The surface that this binder covers is almost entirely helical, a stretch of hydrophobic side chains mixed with polar and charged ones. It belongs to a DUF3958 domain-containing protein from Carnobacterium, and the sequence shown may be just one domain.

Target: MGQQSRIDELQEQLRNITEDRYQTETDLRKLEQNTNDVQSIFQRVQHLFNEMSETWRKGEMSGQIANLQQETLHQQKGYLHDSEQDYEELQKKKKTLRDKEDELYYQKLTLSRKEQTHGH

Starting binder, a 69-residue minibinder: MKAFKKVAKELFETILERLFKFIKKQFKKTKRKGSHDFDDDDDDDDESAEKIRKDFISLLSIVISFFFQ

Co-folded model of the target and the binder:
């Protein structure tokens, strides 16, 4: 395989990896915004449970309020845990793509320098 | 990512439905109890229940805006 054909292959691979990294960075921003918005909603839900618990503390259904709040706290914790896992996976993917991007760039640069020296 | 937002939507729909039913039931009891009790604390309970209603409506609006825009 000729040196120029290999350089062209590396350039195509580099373009694809850069596109994938850009998409991964976009997904990270979307995940962060979504997680923050969902946590804000959970905080409003918890505030509402606190108001209900205080207002109807001596009511017949005070135990049901507490149970529903505990279920919701569990769901909130599970959601946050899942979001943290997704964030870590995307950050790892981003790092892998950046490392590959650097590797491909150096391979392309090395072949380009060899072509210049050999042709001289 | 669309699937991730879908899970949150289903979760809050369930939470809001359960909250709505519970609050609606408690409002019926609060109105009847306030009619029977002559106590200055009843004014605080009515204000607290109305704040709960207001905060639930605000929460519902936020959830609708987040998932349906």
């Amino acid at each position: 395989m000729g040196q120029q054909s290999r350089i062209d292959e590396l350039q195509e691979q580099l373009r694809n990896i850069t596109e994938d990294r850009y998409q991964t960075e976009t997904d990270l921003r979307k995940l962060e915004q979504n997680t923050n918005d969902v946590q804000s909603i959970f905080q409003r839900v918890q505030h509402l449970f606190n108001e209900m618990s205080e207002t109807w503390r001596k009511g017949e259904m005070s135990g049901q309020i507490a149970n529903l709040q505990q279920e919701t706290l569990h769901q909130q914790k599970g959601y946050l845990h899942d979001s943290e896992q997704d964030y870590e996976e995307l950050q790892k993917k981003k790092k892998t793509l950046r490392d590959k991007e650097d590797e491909l760039y150096y391979q392309k640069l090395t072949l380009s320098r060899k072509e210049q020296t050999h042709g001289h | 990512m669309k699937a991730f937002k879908k899970v949150a939507k289903e979760l809050f729909e369930t939470i809001l439905e359960r909250l709505f039913k519970f609050i609606k039931k408690q409002f019926k009891k609060t109105k009847r109890k306030g009619s029977h009790d002559f106590d200055d604390d009843d004014d605080d309970d009515d204000e607290s229940a109305e704040k709960i209603r207001k905060d639930f409506i605000s929460l519902l609006s936020i959830v609708i805006s987040f998932f349906f825009q």

All structures and binding effects here are computed rather than measured, and may be mistaken. Each design makes one mutation in the reference, the best binder so far, which at first is the starting sequence.

## L59M

What is the predicted effect of L59M on binding? Strongly negative. Leu59, in the binder's second helix, rests against the target's Val45, and with methionine the complex has no reliable modelled arrangement. Both side chains are hydrophobic, so leucine's branched shape may be what matters.

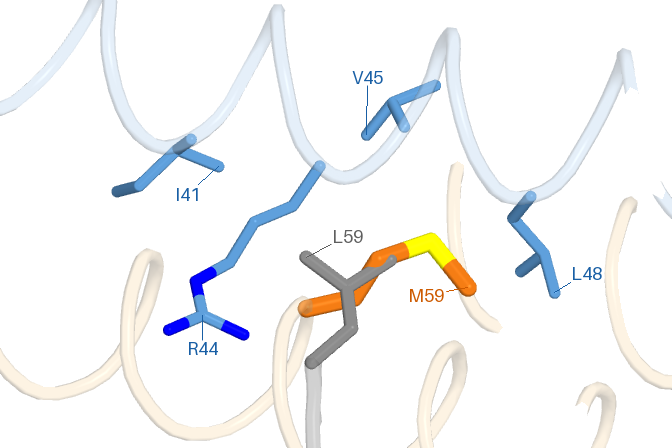
L59M on the reference pose near target Arg44, Val45 and Leu48, with the old side chain gray, the new one orange and target residues blue. Only one of the repeated predictions is pictured each time, with dashes for its possible hydrogen bonds; the discussion ignores those that don't recur across predictions.

## K51Q

What does K51Q do to predicted affinity? It lowers it sharply. The binder's Lys51, also in the second helix, forms a salt bridge with the target's Glu51. Neutral glutamine cannot supply that charge, which may explain why no dependable pose emerges.

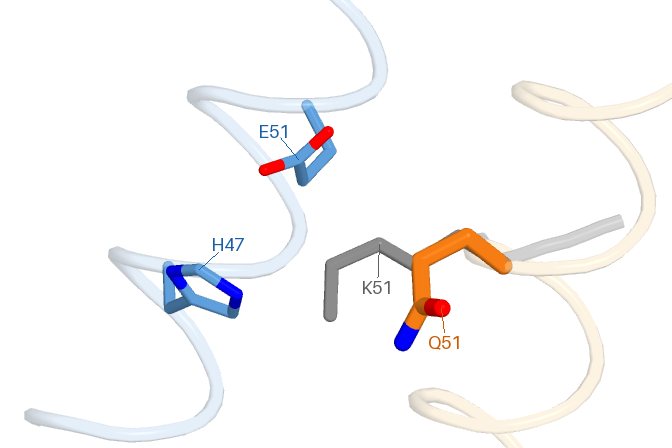
K51Q beside target His47 and Glu51.

## L19F

How does L19F compare with the reference in predicted affinity? It falls far short. Leu19, in the binder's first helix, nestles among the target's Leu48, Phe49 and Met52. The variant's placement is uncertain, perhaps because a rigid ring is too bulky here.

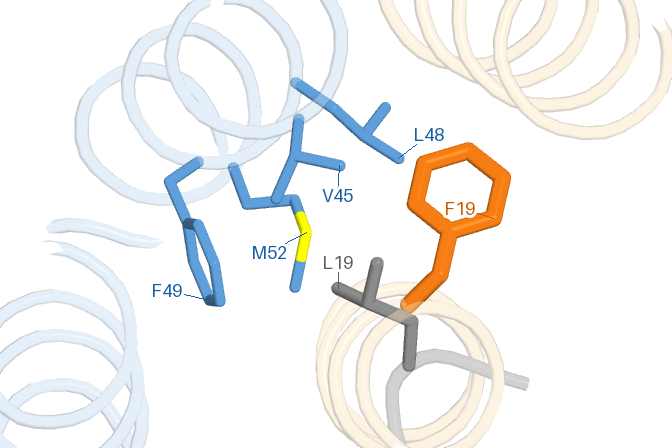
L19F on the reference pose, among target Leu48, Phe49 and Met52.

## L19I

True or false: L19I and the reference are predicted to bind about equally? True. Isoleucine keeps leucine's contacts with target Leu48, Phe49 and Met52, suggesting that this spot accepts an aliphatic side chain of that size. Elsewhere, binder Phe12 gains target Val45, and binder Met1 trades target Lys30 for Leu90. The reference keeps Leu19.

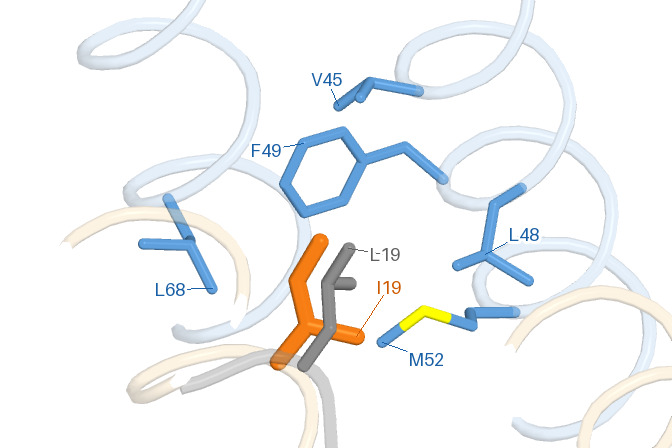
L19I among target Leu48, Phe49 and Met52.

## L59Q

What happens to modelled affinity when L59Q is introduced? It falls steeply. Leucine's contact with target Val45 gives way to an unsettled pose. A polar amide suits valine poorly, but since methionine also fares badly, the loss of branching may be the shared cause.

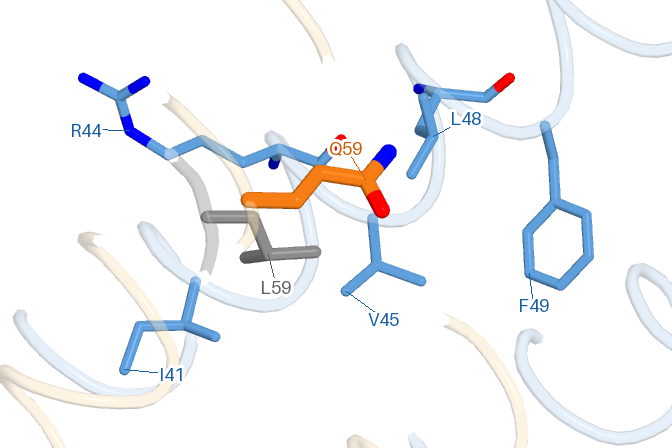
L59Q on the reference pose, near target Ile41, Val45 and Leu48.

## F22Y

Is F22Y predicted to be at least as good as the reference? No, it is far weaker. Phe22, in the binder's first helix, lies against the target's Met52, Trp56, Met61 and Ile65. Tyrosine yields no trustworthy pose, possibly because its hydroxyl crowds this greasy patch and is costly to bury.

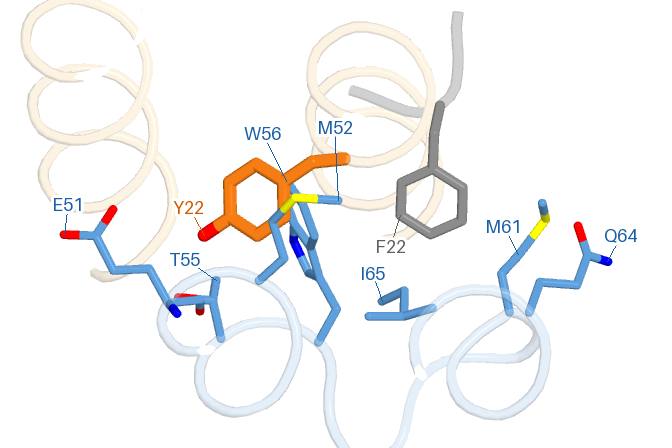
F22Y on the reference pose, near target Met52, Trp56, Met61 and Ile65.

## T30M

Which way does T30M move predicted binding? Down, by a lot. Thr30, in a binder loop, only grazes the target's Trp56, and methionine makes no lasting contact. Binder Ile15 gains target Phe42, and binder Gln26 gains a hydrogen bond to Trp56, so the contacts do not explain the drop.

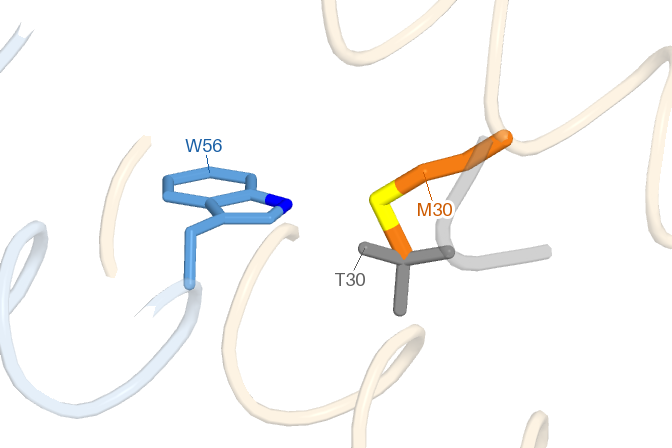
T30M near target Trp56.

## I62E

What does I62E do to expected affinity? It leaves it about unchanged. Ile62, in the binder's second helix, leans on the target's Arg44. Glutamate keeps that contact and adds a salt bridge, while binder Ser58 gains a hydrogen bond to the same arginine. The cost of shedding water may offset these gains. Ile62 stays.

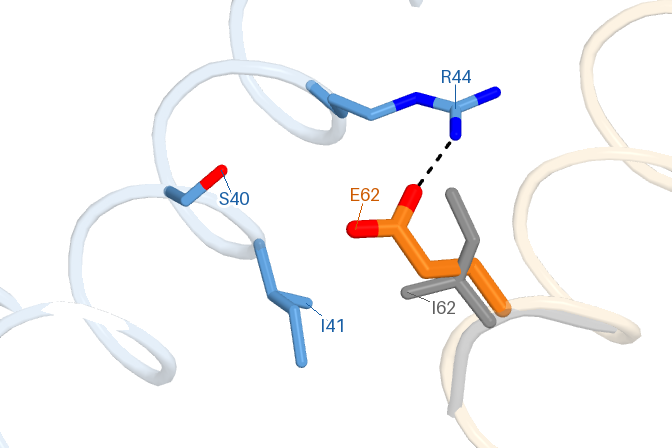
I62E beside target Ile41 and Arg44.

## K51F

Where does K51F stand against the reference in predicted affinity? Well below it. The salt bridge to target Glu51 is lost, and the binder cannot be placed with confidence. Glutamine and phenylalanine have little in common, so the missing positive charge is the likeliest explanation for both.

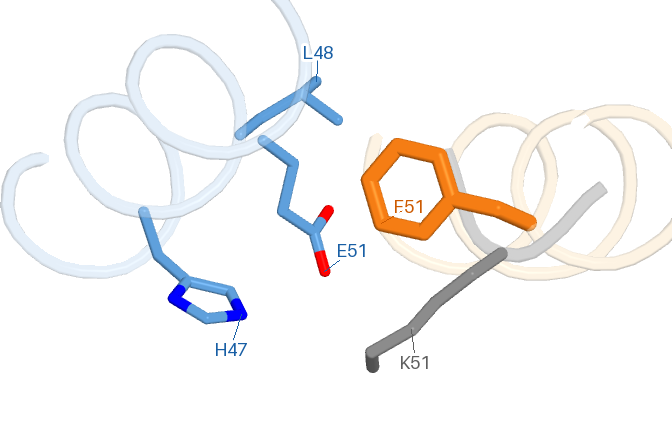
K51F on the reference pose, beside target His47, Leu48 and Glu51.

## L11R

True or false: L11R and the reference have about the same predicted affinity? True. Leu11, in the binder's first helix, touches the target's Gln75. Arginine keeps that contact, hydrogen-bonds to Gln75, reaches Gly78 and Tyr79, and forms a salt bridge with Asp82. Binder Ile15 and Ile62 gain contacts too. Polar bonds made in competition with water may be worth little, and Leu11 stays.

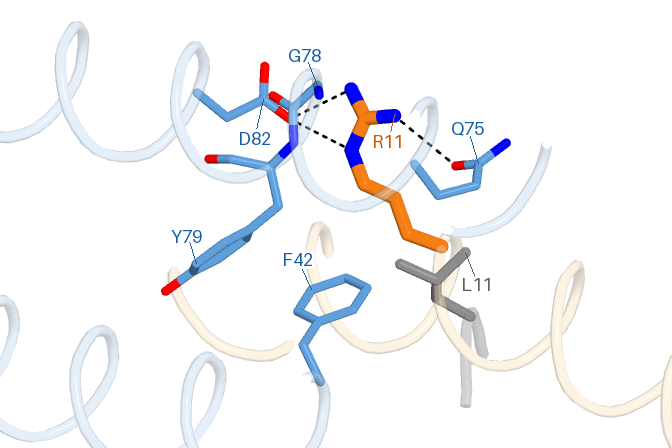
L11R near target Gln75, Tyr79 and Asp82.

## I52N

What happens to predicted affinity with I52N? It drops heavily. Ile52, in the binder's second helix, fits among the target's Leu48, Glu51, Met52, Thr55 and Trp56. Asparagine leaves the pose unresolved, probably because a polar amide cannot replace that hydrophobic packing.

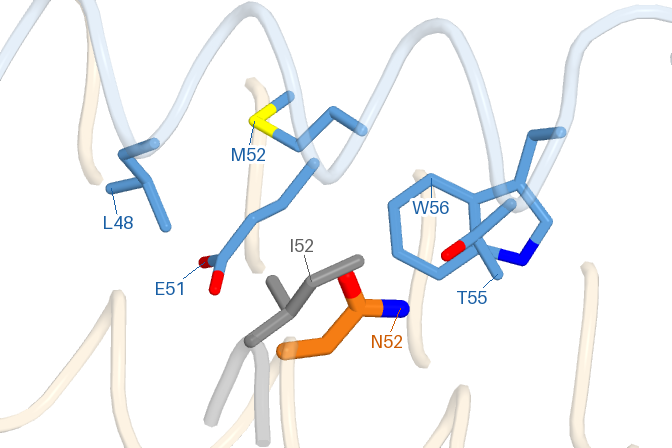
I52N on the reference pose, among target Leu48, Met52, Thr55 and Trp56.

## F22M

Does F22M at least match the reference in predicted binding? Yes, and surpasses it. Methionine keeps the target's Met52, Met61 and Ile65, gives up Trp56, and reaches Gln64 and Leu68. Binder Ile23 picks up Trp56, and binder Met1 gains target Leu31. A flexible, nonpolar chain seems to follow this patch better than either aromatic ring. This design becomes the reference.

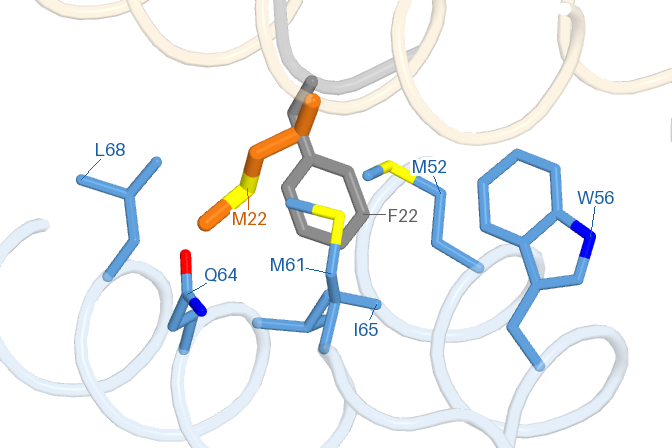
F22M among target Met52, Met61, Gln64, Ile65 and Leu68.

## I52S

What is the modelled effect of I52S on binding? Strongly negative. Isoleucine's packing around target Leu48, Met52 and Trp56 is replaced by a complex with no clear pose. Serine, like asparagine, is smaller and polar, which suggests that this position needs hydrophobic bulk.

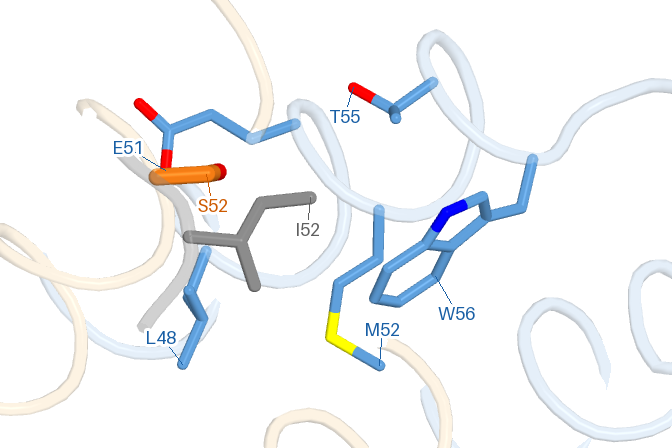
I52S on the reference pose, among target Leu48, Met52, Thr55 and Trp56.

## F12L

What does F12L do to predicted affinity? Very little. Phe12, in the binder's first helix, covers the target's Val38, Ile41 and Phe42, and leucine loses only Val38. Binder Ile15 gains target Thr72, and binder Leu59 gains Arg44. A ring appears dispensable here, though the reference keeps Phe12.

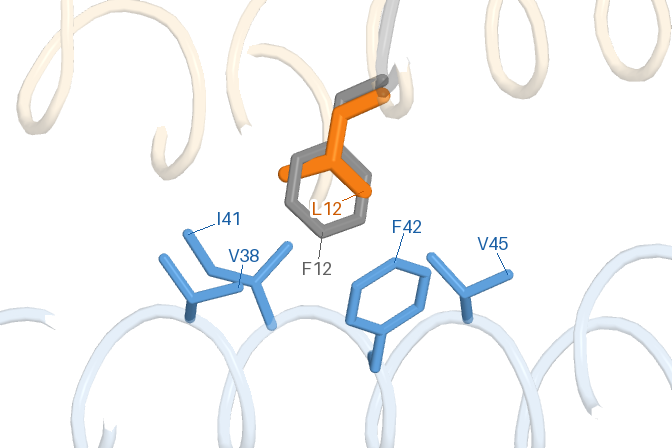
F12L near target Val38, Ile41 and Phe42.

## F4N

How does F4N compare with the reference in expected affinity? It outperforms it. In the reference, Phe4 sits in the binder's N-terminal loop against the target's Leu31, Tyr79 and Ser83. Asn4 instead makes a backbone hydrogen bond to Tyr79. Binder Met1, Lys2 and Val7 gain contacts with target Asp86, Asp82 and Tyr79, respectively. Removing the ring may let the whole segment settle against this polar surface. This design, carrying F22M+F4N, becomes the reference.

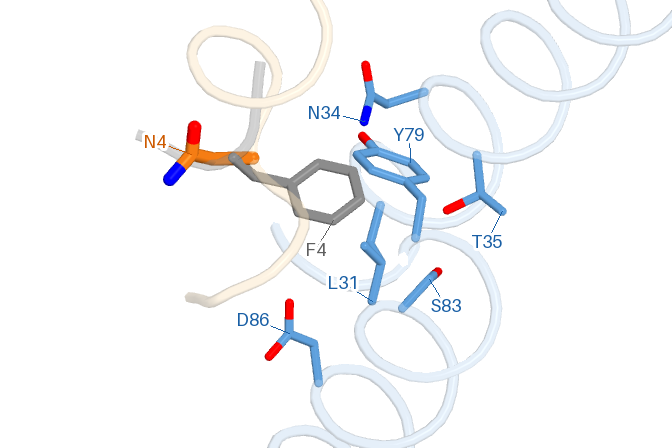
F4N near target Leu31, Tyr79, Ser83 and Asp86.

## D55K

True or false: D55K and the reference are modelled to bind about equally? True. Asp55, in the binder's second helix, sits close to the like charge of the target's Glu51. Lysine packs against that glutamate and forms a salt bridge, but binder Ile52 loses target Leu48, which may cancel the benefit. Asp55 stays.

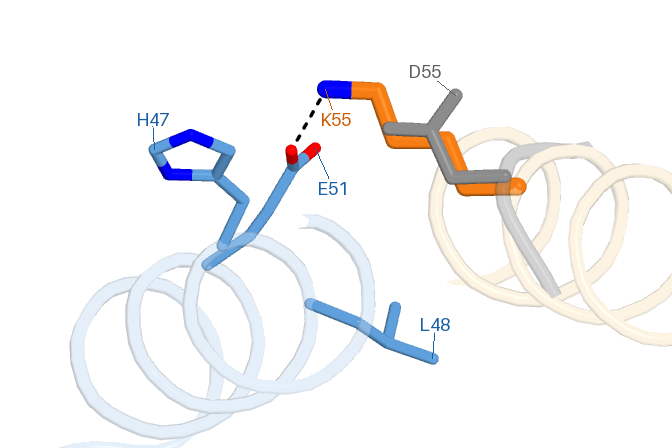
D55K near target His47, Leu48 and Glu51.

## L11I

What happens to predicted affinity when L11I is introduced? It holds steady. Isoleucine keeps leucine's contact with target Gln75 and adds Phe42, while binder Ile62 gains target Ile41. With arginine also tolerated, this position seems permissive. Leu11 stays.

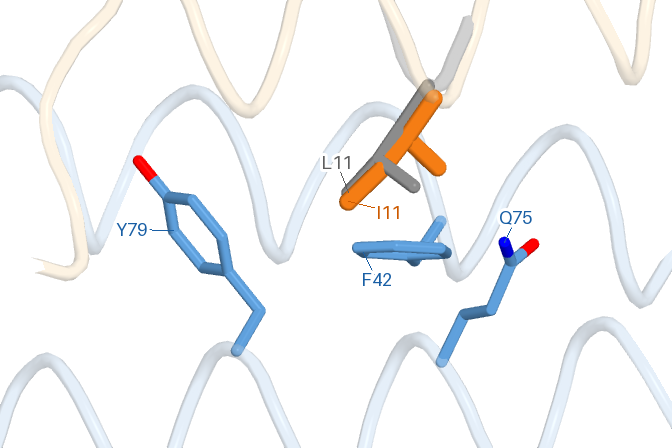
L11I near target Phe42, Gln75 and Tyr79.

## What the target wants

The best design carries F4N+F22M. It is predicted to bind better than the starting sequence, with a confidently modelled interface.

Final binder: MKANKKVAKELFETILERLFKMIKKQFKKTKRKGSHDFDDDDDDDDESAEKIRKDFISLLSIVISFFFQ

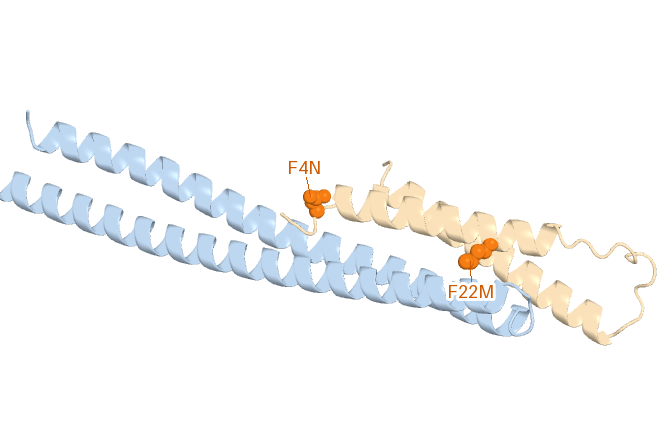
The final complex, with the target pale blue, the binder pale orange and the side chains changed by F4N+F22M as orange spheres.

The predictions favor a well-fitted hydrophobic center. On the binder, that means leucine or isoleucine at 19, isoleucine at 52 and leucine at 59, facing the target's Val45, Leu48, Phe49, Met52 and Trp56. Flexible methionine is preferred at 22, against target Met61, Ile65 and Leu68. Position 12 takes either phenylalanine or leucine.

Around that center, they favor lysine at binder position 51, paired with target Glu51, and asparagine over phenylalanine at 4, where the N-terminal segment meets target Tyr79, Asp82 and Asp86. New salt bridges from binder positions 11, 55 and 62 are tolerated but bring no clear predicted gain.

The binder changes to avoid, according to the predictions, are phenylalanine at 19, tyrosine at 22, small polar residues at 52, methionine or glutamine at 59, loss of the positive charge at 51 and, for reasons that remain unclear, methionine at 30.